# Nanobody swaps against glutathione-dependent formaldehyde-activating enzyme (GFA)

Target, GFA from Pseudomonadota: MTILKGSCHCGNIQFEVHTGLRDIVKCNCSLCSRKNALMAQAEPEEFVLVSGEDSLGLYQWNTGVARHYFCKNCGIYTHHWRRSKPCFAYNVACIEGVDKDNITEFTQVDGRSFSVTKED

Starting nanobody: EVQLVESGGGLVQAGGSLRLFCAASGFTVSDYYMAWLRQAPGKRREWVALIEDDGYPSYAKSVKDRFTISRDNAKNTVSLQMNSLKPEDTAIYFCAKTPPTAGLAFASWGQGTQVTVSS

Computed backbone of the complex, before any changes:
Amino acid sequence: MTILKGSCHCGNIQFEVHTGLRDIVKCNCSLCSRKNALMAQAEPEEFVLVSGEDSLGLYQWNTGVARHYFCKNCGIYTHHWRRSKPCFAYNVACIEGVDKDNITEFTQVDGRSFSVTKED
Amino acid sequence: EVQLVESGGGLVQAGGSLRLFCAASGFTVSDYYMAWLRQAPGKRREWVALIEDDGYPSYAKSVKDRFTISRDNAKNTVSLQMNSLKPEDTAIYFCAKTPPTAGLAFASWGQGTQVTVSS
């Protein structure tokens, strides 16, 4: 079984993903264009927050369909939960040993088309 | 002390229905994400359904439109209505409590209740 280790920059948030990188996406919605992150997917039982729950910040916007988590100390976006397509997604750049700049297999998602509260 | 007690399992024929119950004590179910997981013999435990602290339900693809998770805050219980049951739904079903931040791998769960679906 593959176990990926991830963290924010300061190390306060530590997580594991009990699967390989899959379904990597880059979204162009207002939030996603600013965080500029490749996000890989995990089923609910595959994502494990190991430590740092007290350092997690939560951000919700638009319809609130996604819960976006980041480190309150260093600001790094680590993961989100999306209730409408129930899964976790995590920032590939947080994964130990992955060079995100060499990832060529990802899907671009048009998140602007699905926004309901802001034009993006 | 946190306790979760599952009940309502049994033997049912394919196409039938069954309702599972989870009685919780030591905490308030509406303060947490509550989930149903299942484990078939020789298989990994898998997620089935989840109800968020605000009551929003989510389902695994394999059970969507057949299963319904619900919560009774007055009785401090969570239930799973299972319709159109198939033999592949045969498993031990576990009720789980999870923090909203951490995914289901940190869940506390009960002893489980066996569901067997005969063809």

The site spans target strand residues including F47, V48, L49, L56, R67, Y69, H79, W81 and F88, with P44, E45 and E53 in helices and E43, R83 and P86 in loops. The binder meets it with its three variable loops, CDR1 to CDR3, and part of its framework. Numbering is sequential along each chain and follows no antibody scheme.

All structures and binding effects here are computed, not measured. Each mutant makes one or more swaps in the working design, the best binder so far, and is compared with it.

## Y33S

Weaker or stronger: the binder with Y33S?

Neither; predicted binding is about the same. In CDR1, Y33 lies against target R67 and hydrogen-bonds to it, whereas serine makes no lasting contact. Binder L50 now meets target W81, and binder D54 forms a salt bridge with target R67, which may offset the loss. The working design keeps Y33.

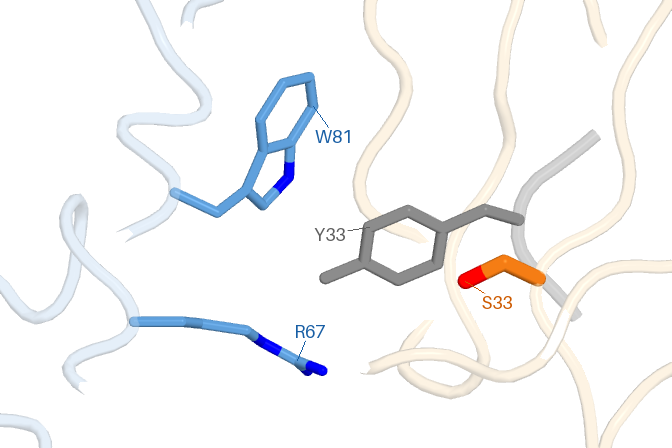
Y33S near target R67 and W81, with the old side chain gray, the new one orange and target residues blue. The close-ups each come from a single predicted structure, whose polar contacts are dashed; the text counts only contacts that most of the models share.

## T101G

How does T101G affect the thermodynamic favorability of binding?

It goes up sharply in the prediction. In CDR3, T101 hydrogen-bonds to target E53 and rests against target E53, L56 and Y69. Glycine keeps only the backbone hydrogen bond to target H79, and binder P100 loses its bond to target Y69. However, binder Y33 and L50 now reach target W81, and binder W47 bonds to target E43. Removing the side chain may let the whole binder settle better. T101G is carried forward.

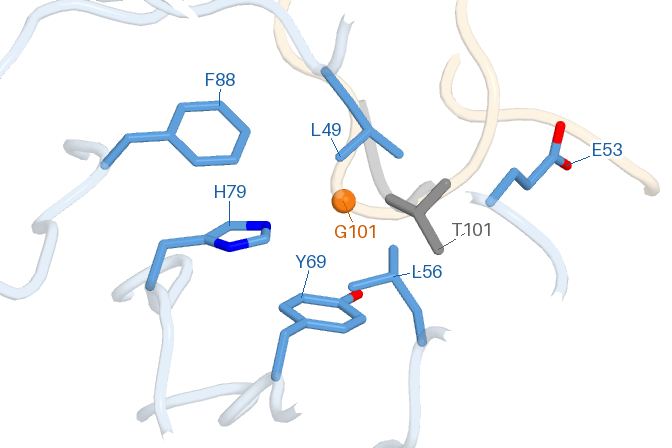
T101G among target L49, E53, L56, Y69, H79 and F88.

## E52V, A105G and F106G

True or false: relative to the working design, E52V, A105G and F106G together would favor binding.

True; predicted binding improves. In CDR2, V52 rests against target R67, giving up glutamate's salt bridges to target R67 and R83 and its contact with target W81. The CDR3 glycines shed packing around target H18 and V48, though position 105 keeps its backbone bond to target F47. Binder G101 gains a backbone bond to target Y69, and binder L104 reaches target E45. These contacts do not readily explain the gain, and no swap can be credited alone. All three join the working design.

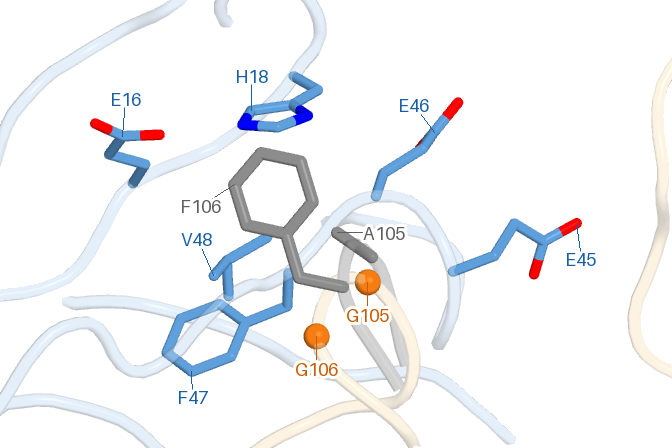
A105G and F106G beside target H18, F47 and V48.

## D54E, G105Y and G106H

Consider D54E, G105Y and G106H. Do they raise, lower or preserve binding?

They lower predicted binding greatly, and the mutant cannot be placed reliably on the target. Beforehand, D54 in CDR2 pairs with target R67 and R83, while the CDR3 glycines lie by target F47 and V48. Large rings may crowd that strand, but phenylalanine occupies 106 in earlier designs, so the cause is uncertain. The swaps are dropped.

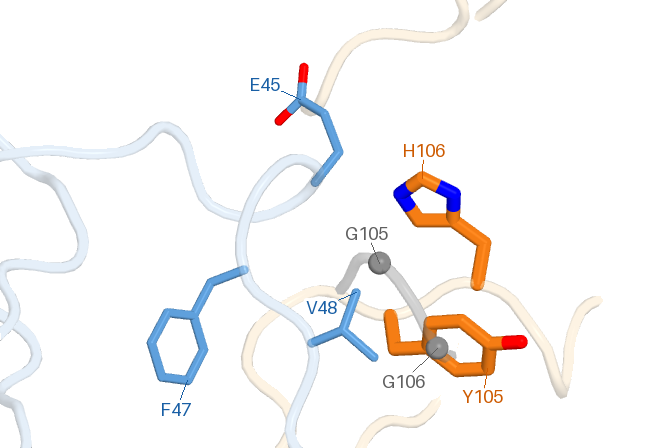
G105Y and G106H laid onto the earlier design's pose, near target E45, F47 and V48.

## Y33D, D54L and L104Q

In which direction do Y33D, D54L and L104Q shift affinity?

Downward; predicted affinity drops steeply, with no dependable bound structure. The swaps remove a ring that hydrogen-bonds to target R67 and Y69, a charge paired with target R67 and R83, and a CDR3 leucine resting on target P44 and E45. Any of these losses could matter. The working design is unchanged.

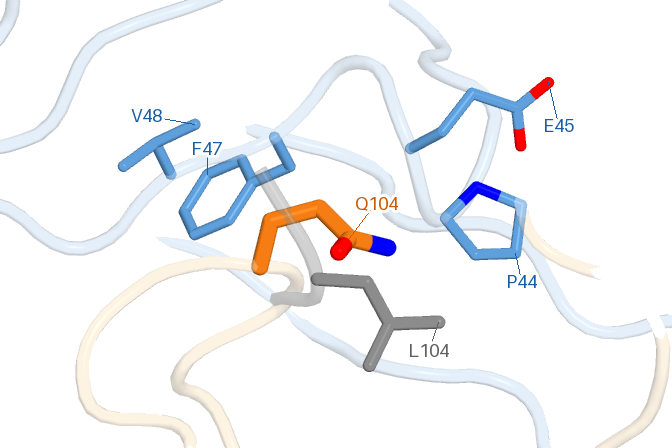
L104Q beside target P44, E45, F47 and V48.

## G101Y

Is the binder weaker or stronger with G101Y?

Much weaker, by prediction. Tyrosine keeps the backbone bond to target H79, lies against target L49, L56 and Y69, and hydrogen-bonds to target E53. Meanwhile, binder Y33 loses target R67 and Y69 and bonds to target W81 instead. As with threonine, local contacts at 101 seem to come at the expense of the wider fit. G101 stays.

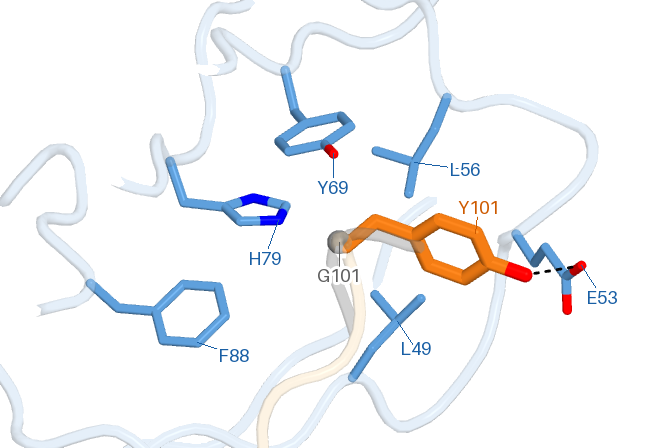
G101Y among target L49, E53, L56, Y69, H79 and F88.

## G103P

What does G103P do to the thermodynamic favorability of binding?

It is predicted to go far down. G103 in CDR3 only grazes target P44, F47 and F88. Proline presses against target F88, but binder A102 loses its backbone bond to target L49, and binder V52 leaves target R67. Proline restricts backbone angles and may bend the loop away from its preferred shape. The glycine is kept.

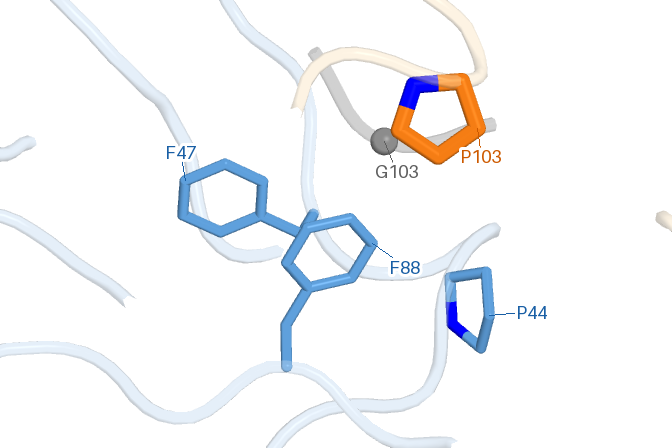
G103P near target P44, F47 and F88.

## L104W

True or false: L104W would favor binding over the working design.

False; it is predicted to disfavor binding strongly. Leucine rests on target P44 and E45, whereas tryptophan meets target P44 and F88 and adds a backbone bond to target F47. Farther off, binder W47 and S58 lose target W81, and binder D54 loses its salt bridge to target R83. The larger ring may lever the binder out of position. L104 remains.

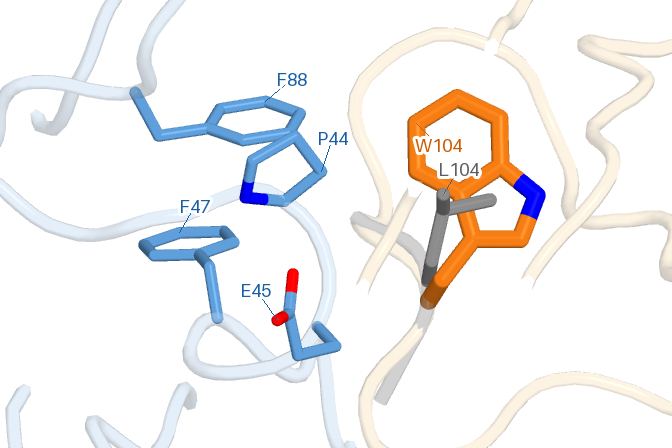
L104W beside target P44, E45, F47 and F88.

## Y33W

Consider Y33W. Does it raise, lower or preserve binding?

It raises predicted binding. Tryptophan gives up tyrosine's hydrogen bonds to target R67 and Y69, but still lies against that arginine and also reaches target W81 and F88. Binder V52 loses its packing with target R67, and binder G101 its bond to target Y69. Broader coverage of the aromatic patch probably outweighs these losses. Y33W enters the working design.

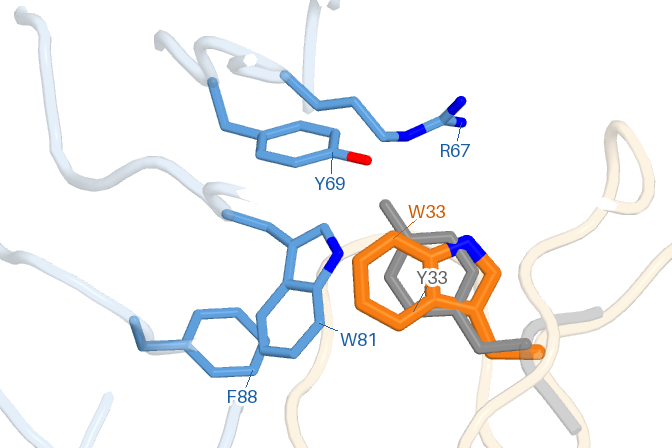
Y33W among target R67, Y69, W81 and F88.

## S58Y, G101F and A102M

Which way do S58Y, G101F and A102M move affinity?

Downward, by a large computed margin. Y58 in CDR2 trades a hydrogen bond to the backbone of target R83 for packing. F101 lies against target L49, E53, L56 and Y69, while M102 keeps alanine's contacts with target L49. Binder W47 loses target W81, and binder D54 its bridge to target R67. The resemblance to G101Y makes F101 a suspect, though it is not isolated here. None is kept.

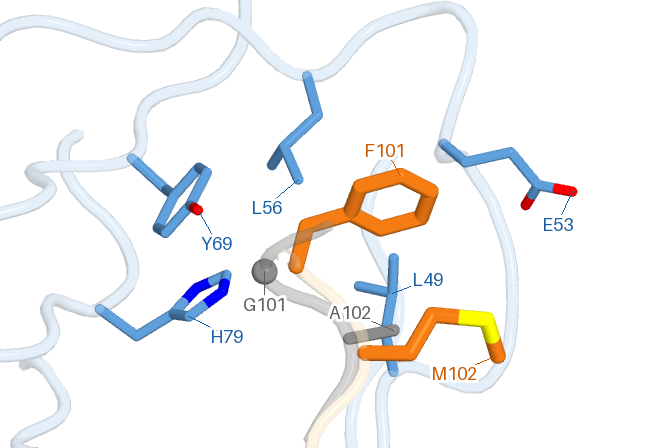
G101F and A102M near target L49, E53, L56, Y69 and H79.

## Y56D

Weaker or stronger: the binder carrying Y56D?

Neither; modelled binding hardly moves. In CDR2, tyrosine lies along target R83, and aspartate forms a salt bridge with it instead. An arginine can partner a ring or an acid, and here the two seem of similar worth. The working design retains Y56.

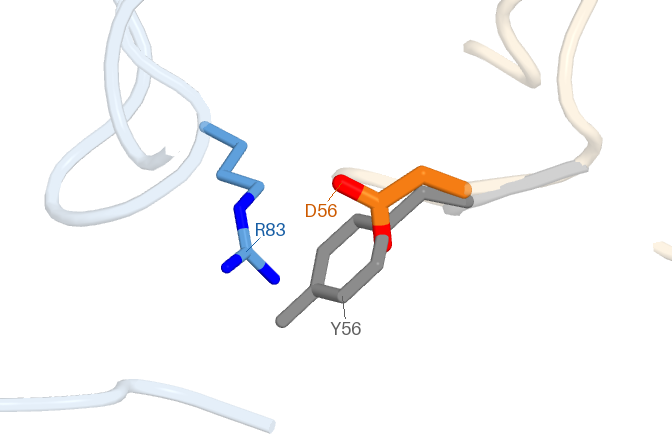
Y56D beside target R83.

## P100T, G101A and A102G

How is the thermodynamic favorability of binding affected by P100T, G101A and A102G?

It goes down in the prediction. T100 adds hydrogen bonding to target E53 and A101 meets target Y69, while G102 loses side-chain packing with target L49. Outside CDR3, binder W33 leaves target R67 and binder S58 leaves target W81, suggesting that local gains disturb the fit elsewhere. The set is not adopted.

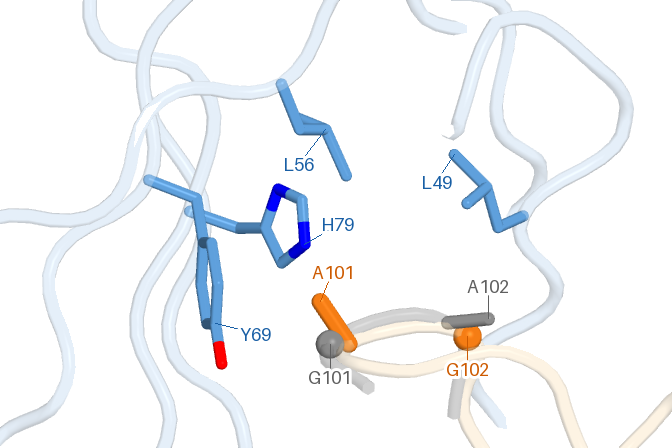
G101A and A102G near target L49, L56, Y69 and H79.

## A102G

True or false: A102G alone would favor binding.

False; predicted binding is essentially unaffected. Alanine rests on target L49 and bonds to its backbone, whereas glycine only brushes target L49 and F88. The contacts do not explain why this costs so little. The result does point toward P100T, G101A or the combination as the previous mutant's problem. A102 stays.

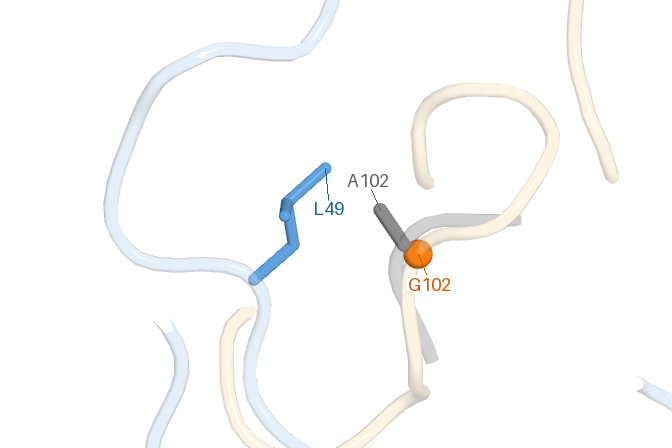
A102G beside target L49.

## S58G, G103I and G105R

Consider S58G, G103I and G105R. Is binding raised, lowered or preserved?

Greatly lowered, in the prediction. G58 gives up serine's hold on target W81 and R83. I103 presses against target P44, W81 and F88, and R105 exchanges a backbone bond to target F47 for packing with target L49 and V50. Framework W47 of the binder loses hydrogen bonds to target E43 and E45 and contact with target W81. Added CDR3 bulk may displace the framework, though S58G could contribute. All are discarded.

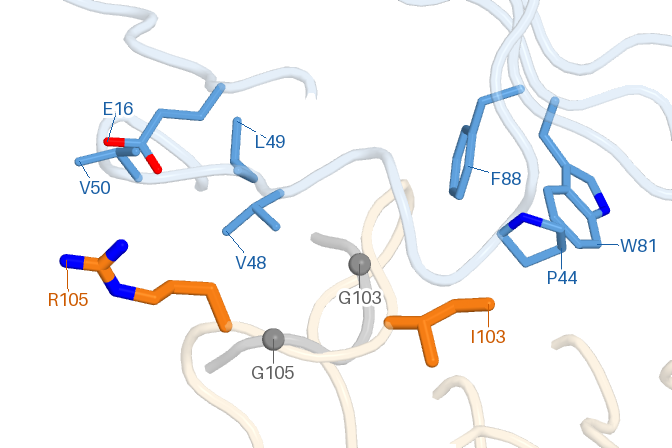
G105R and G103I near target P44, L49, V50, W81 and F88, with the old binder laid onto the new pose.

## D53W

In which direction would you expect D53W to shift affinity?

Downward; predicted affinity drops. D53 in CDR2 forms a salt bridge with target R67, which tryptophan scarcely reaches, and binder D54 loses its bridge to that arginine too. Negative charge appears to suit this position better than a large neutral ring. D53 is retained.

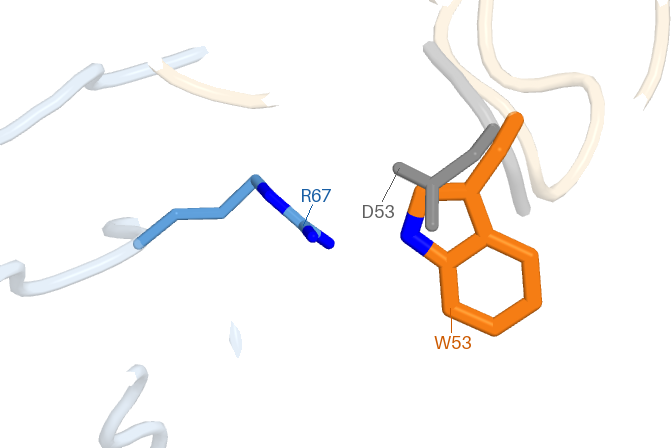
D53W beside target R67.

## V52I, Y56I and G101I

Is the binder weaker or stronger with V52I, Y56I and G101I?

Far weaker, as modelled. Binder position 52 remains marginal to the interface, and I56 still lies against target R83. I101 meets target E53, L56 and Y69 but loses the backbone bond to target H79. Binder W33 also leaves target R67, and binder W47 leaves target W81. Crowding at 101 is plausible, although the effects cannot be separated. The working design stands.

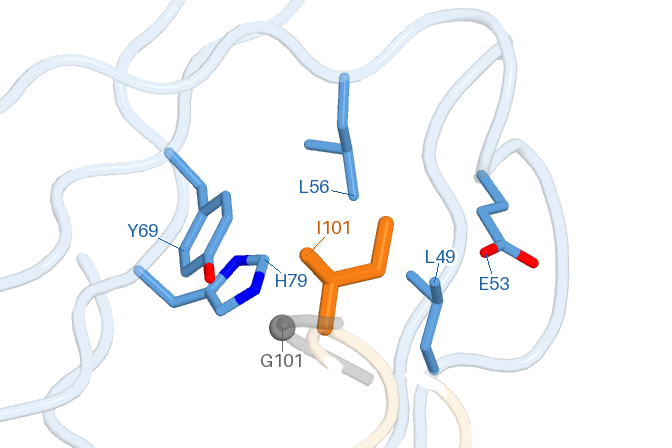
G101I among target L49, E53, L56, Y69 and H79.

## P100Y

How does the thermodynamic favorability of binding respond to P100Y?

It is computed to go down. P100 in CDR3 only skims target L56 and Y69, while tyrosine settles against target Y69, so the contacts do not account for the decline. Proline may help by holding the loop in shape, and it is kept.

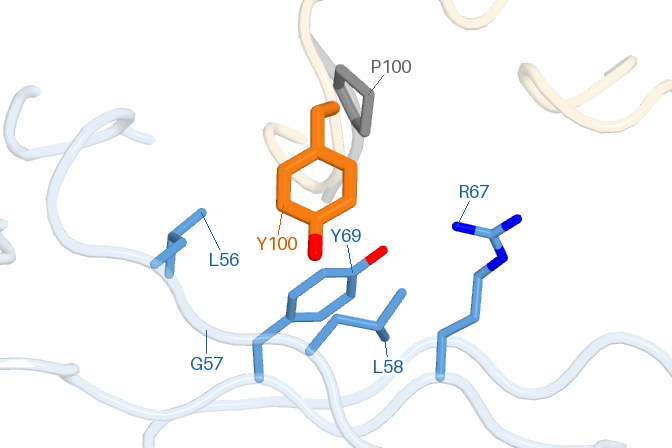
P100Y near target L56, R67 and Y69.

## V52L

True or false: relative to the working design, V52L would favor binding.

False; binding is expected to stay about level. Leucine reaches target R67 and W81, which valine hardly contacts, but binder W33 loses the former and binder S58 the latter. It seems merely to take over its neighbors' packing. V52 remains.

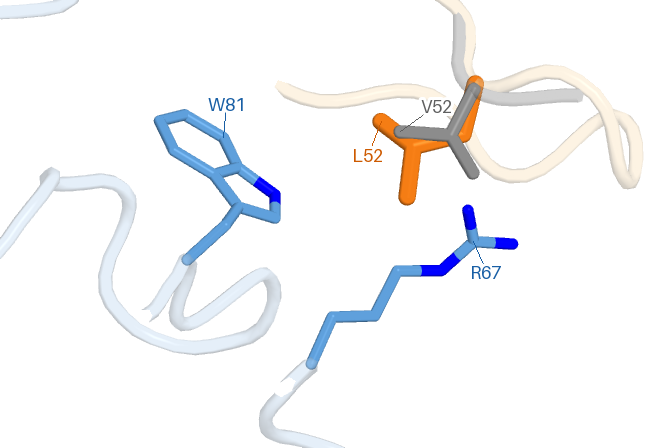
V52L beside target R67 and W81.

## G101M, A102V and L104T

Consider G101M, A102V and L104T. Do they raise, lower or preserve binding?

They lower predicted binding severely. M101 loses the backbone bond to target H79, V102 touches target L49 without bonding to its backbone, and T104 has none of leucine's steady contacts with target P44, E45 and F47. Binder W47 and S58 also leave target W81. Together the swaps appear to unseat CDR3, and none is carried forward.

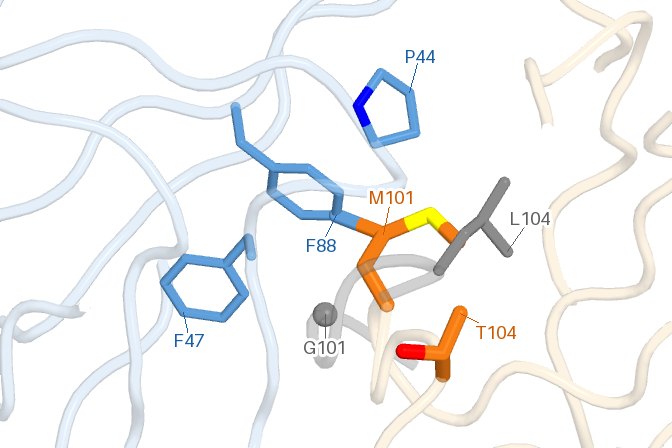
G101M and L104T near target P44, F47 and F88, with the old binder laid onto the new pose.

## The final design and what GFA wants

The best design overall carries Y33W, E52V, T101G, A105G and F106G. It is predicted to bind far better than the starting nanobody, with a confidently modelled interface.

Final nanobody: EVQLVESGGGLVQAGGSLRLFCAASGFTVSDYWMAWLRQAPGKRREWVALIVDDGYPSYAKSVKDRFTISRDNAKNTVSLQMNSLKPEDTAIYFCAKTPPGAGLGGASWGQGTQVTVSS

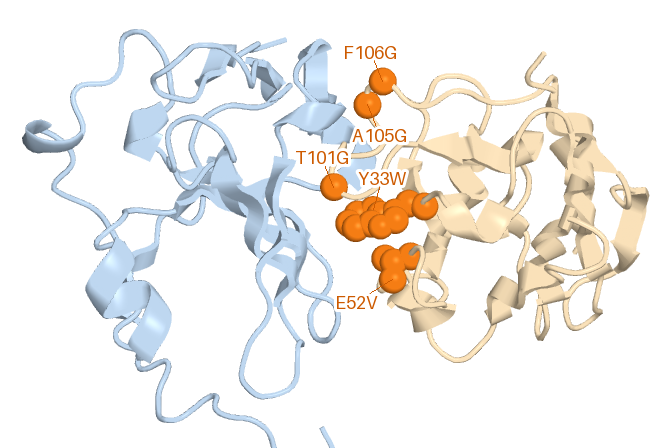
The final complex, with the target pale blue, the binder pale orange and side chains that differ from the start as orange spheres.

The predictions favor a slim CDR3 that binds through its backbone: binder G101 to target H79, A102 to target L49, L104 to target P44 and F47, and G105 to target F47. Glycine at 101 is the clearest preference. Single swaps also support proline at 100, glycine at 103 and leucine at 104, while 102 accepts alanine or glycine. The glycines at 105 and 106 are supported only as part of a group.

Beyond CDR3, the predictions favor a broad aromatic side chain at 33, covering target R67, W81 and F88, and an acid at 53 to pair with target R67. Binder D54 shares that arginine, while binder W47, L50 and S58 gather around target W81, although their separate contributions are untested. There is latitude at binder 52, for valine or leucine, and at 56, for tyrosine or aspartate.

The swaps to avoid, by these predictions, add a side chain at 101, put proline at 103, or place a large ring at 53, 100 or 104. Against this target, extra contact at one residue is often a poor trade when backbone bonds or packing around target R67 and W81 give way.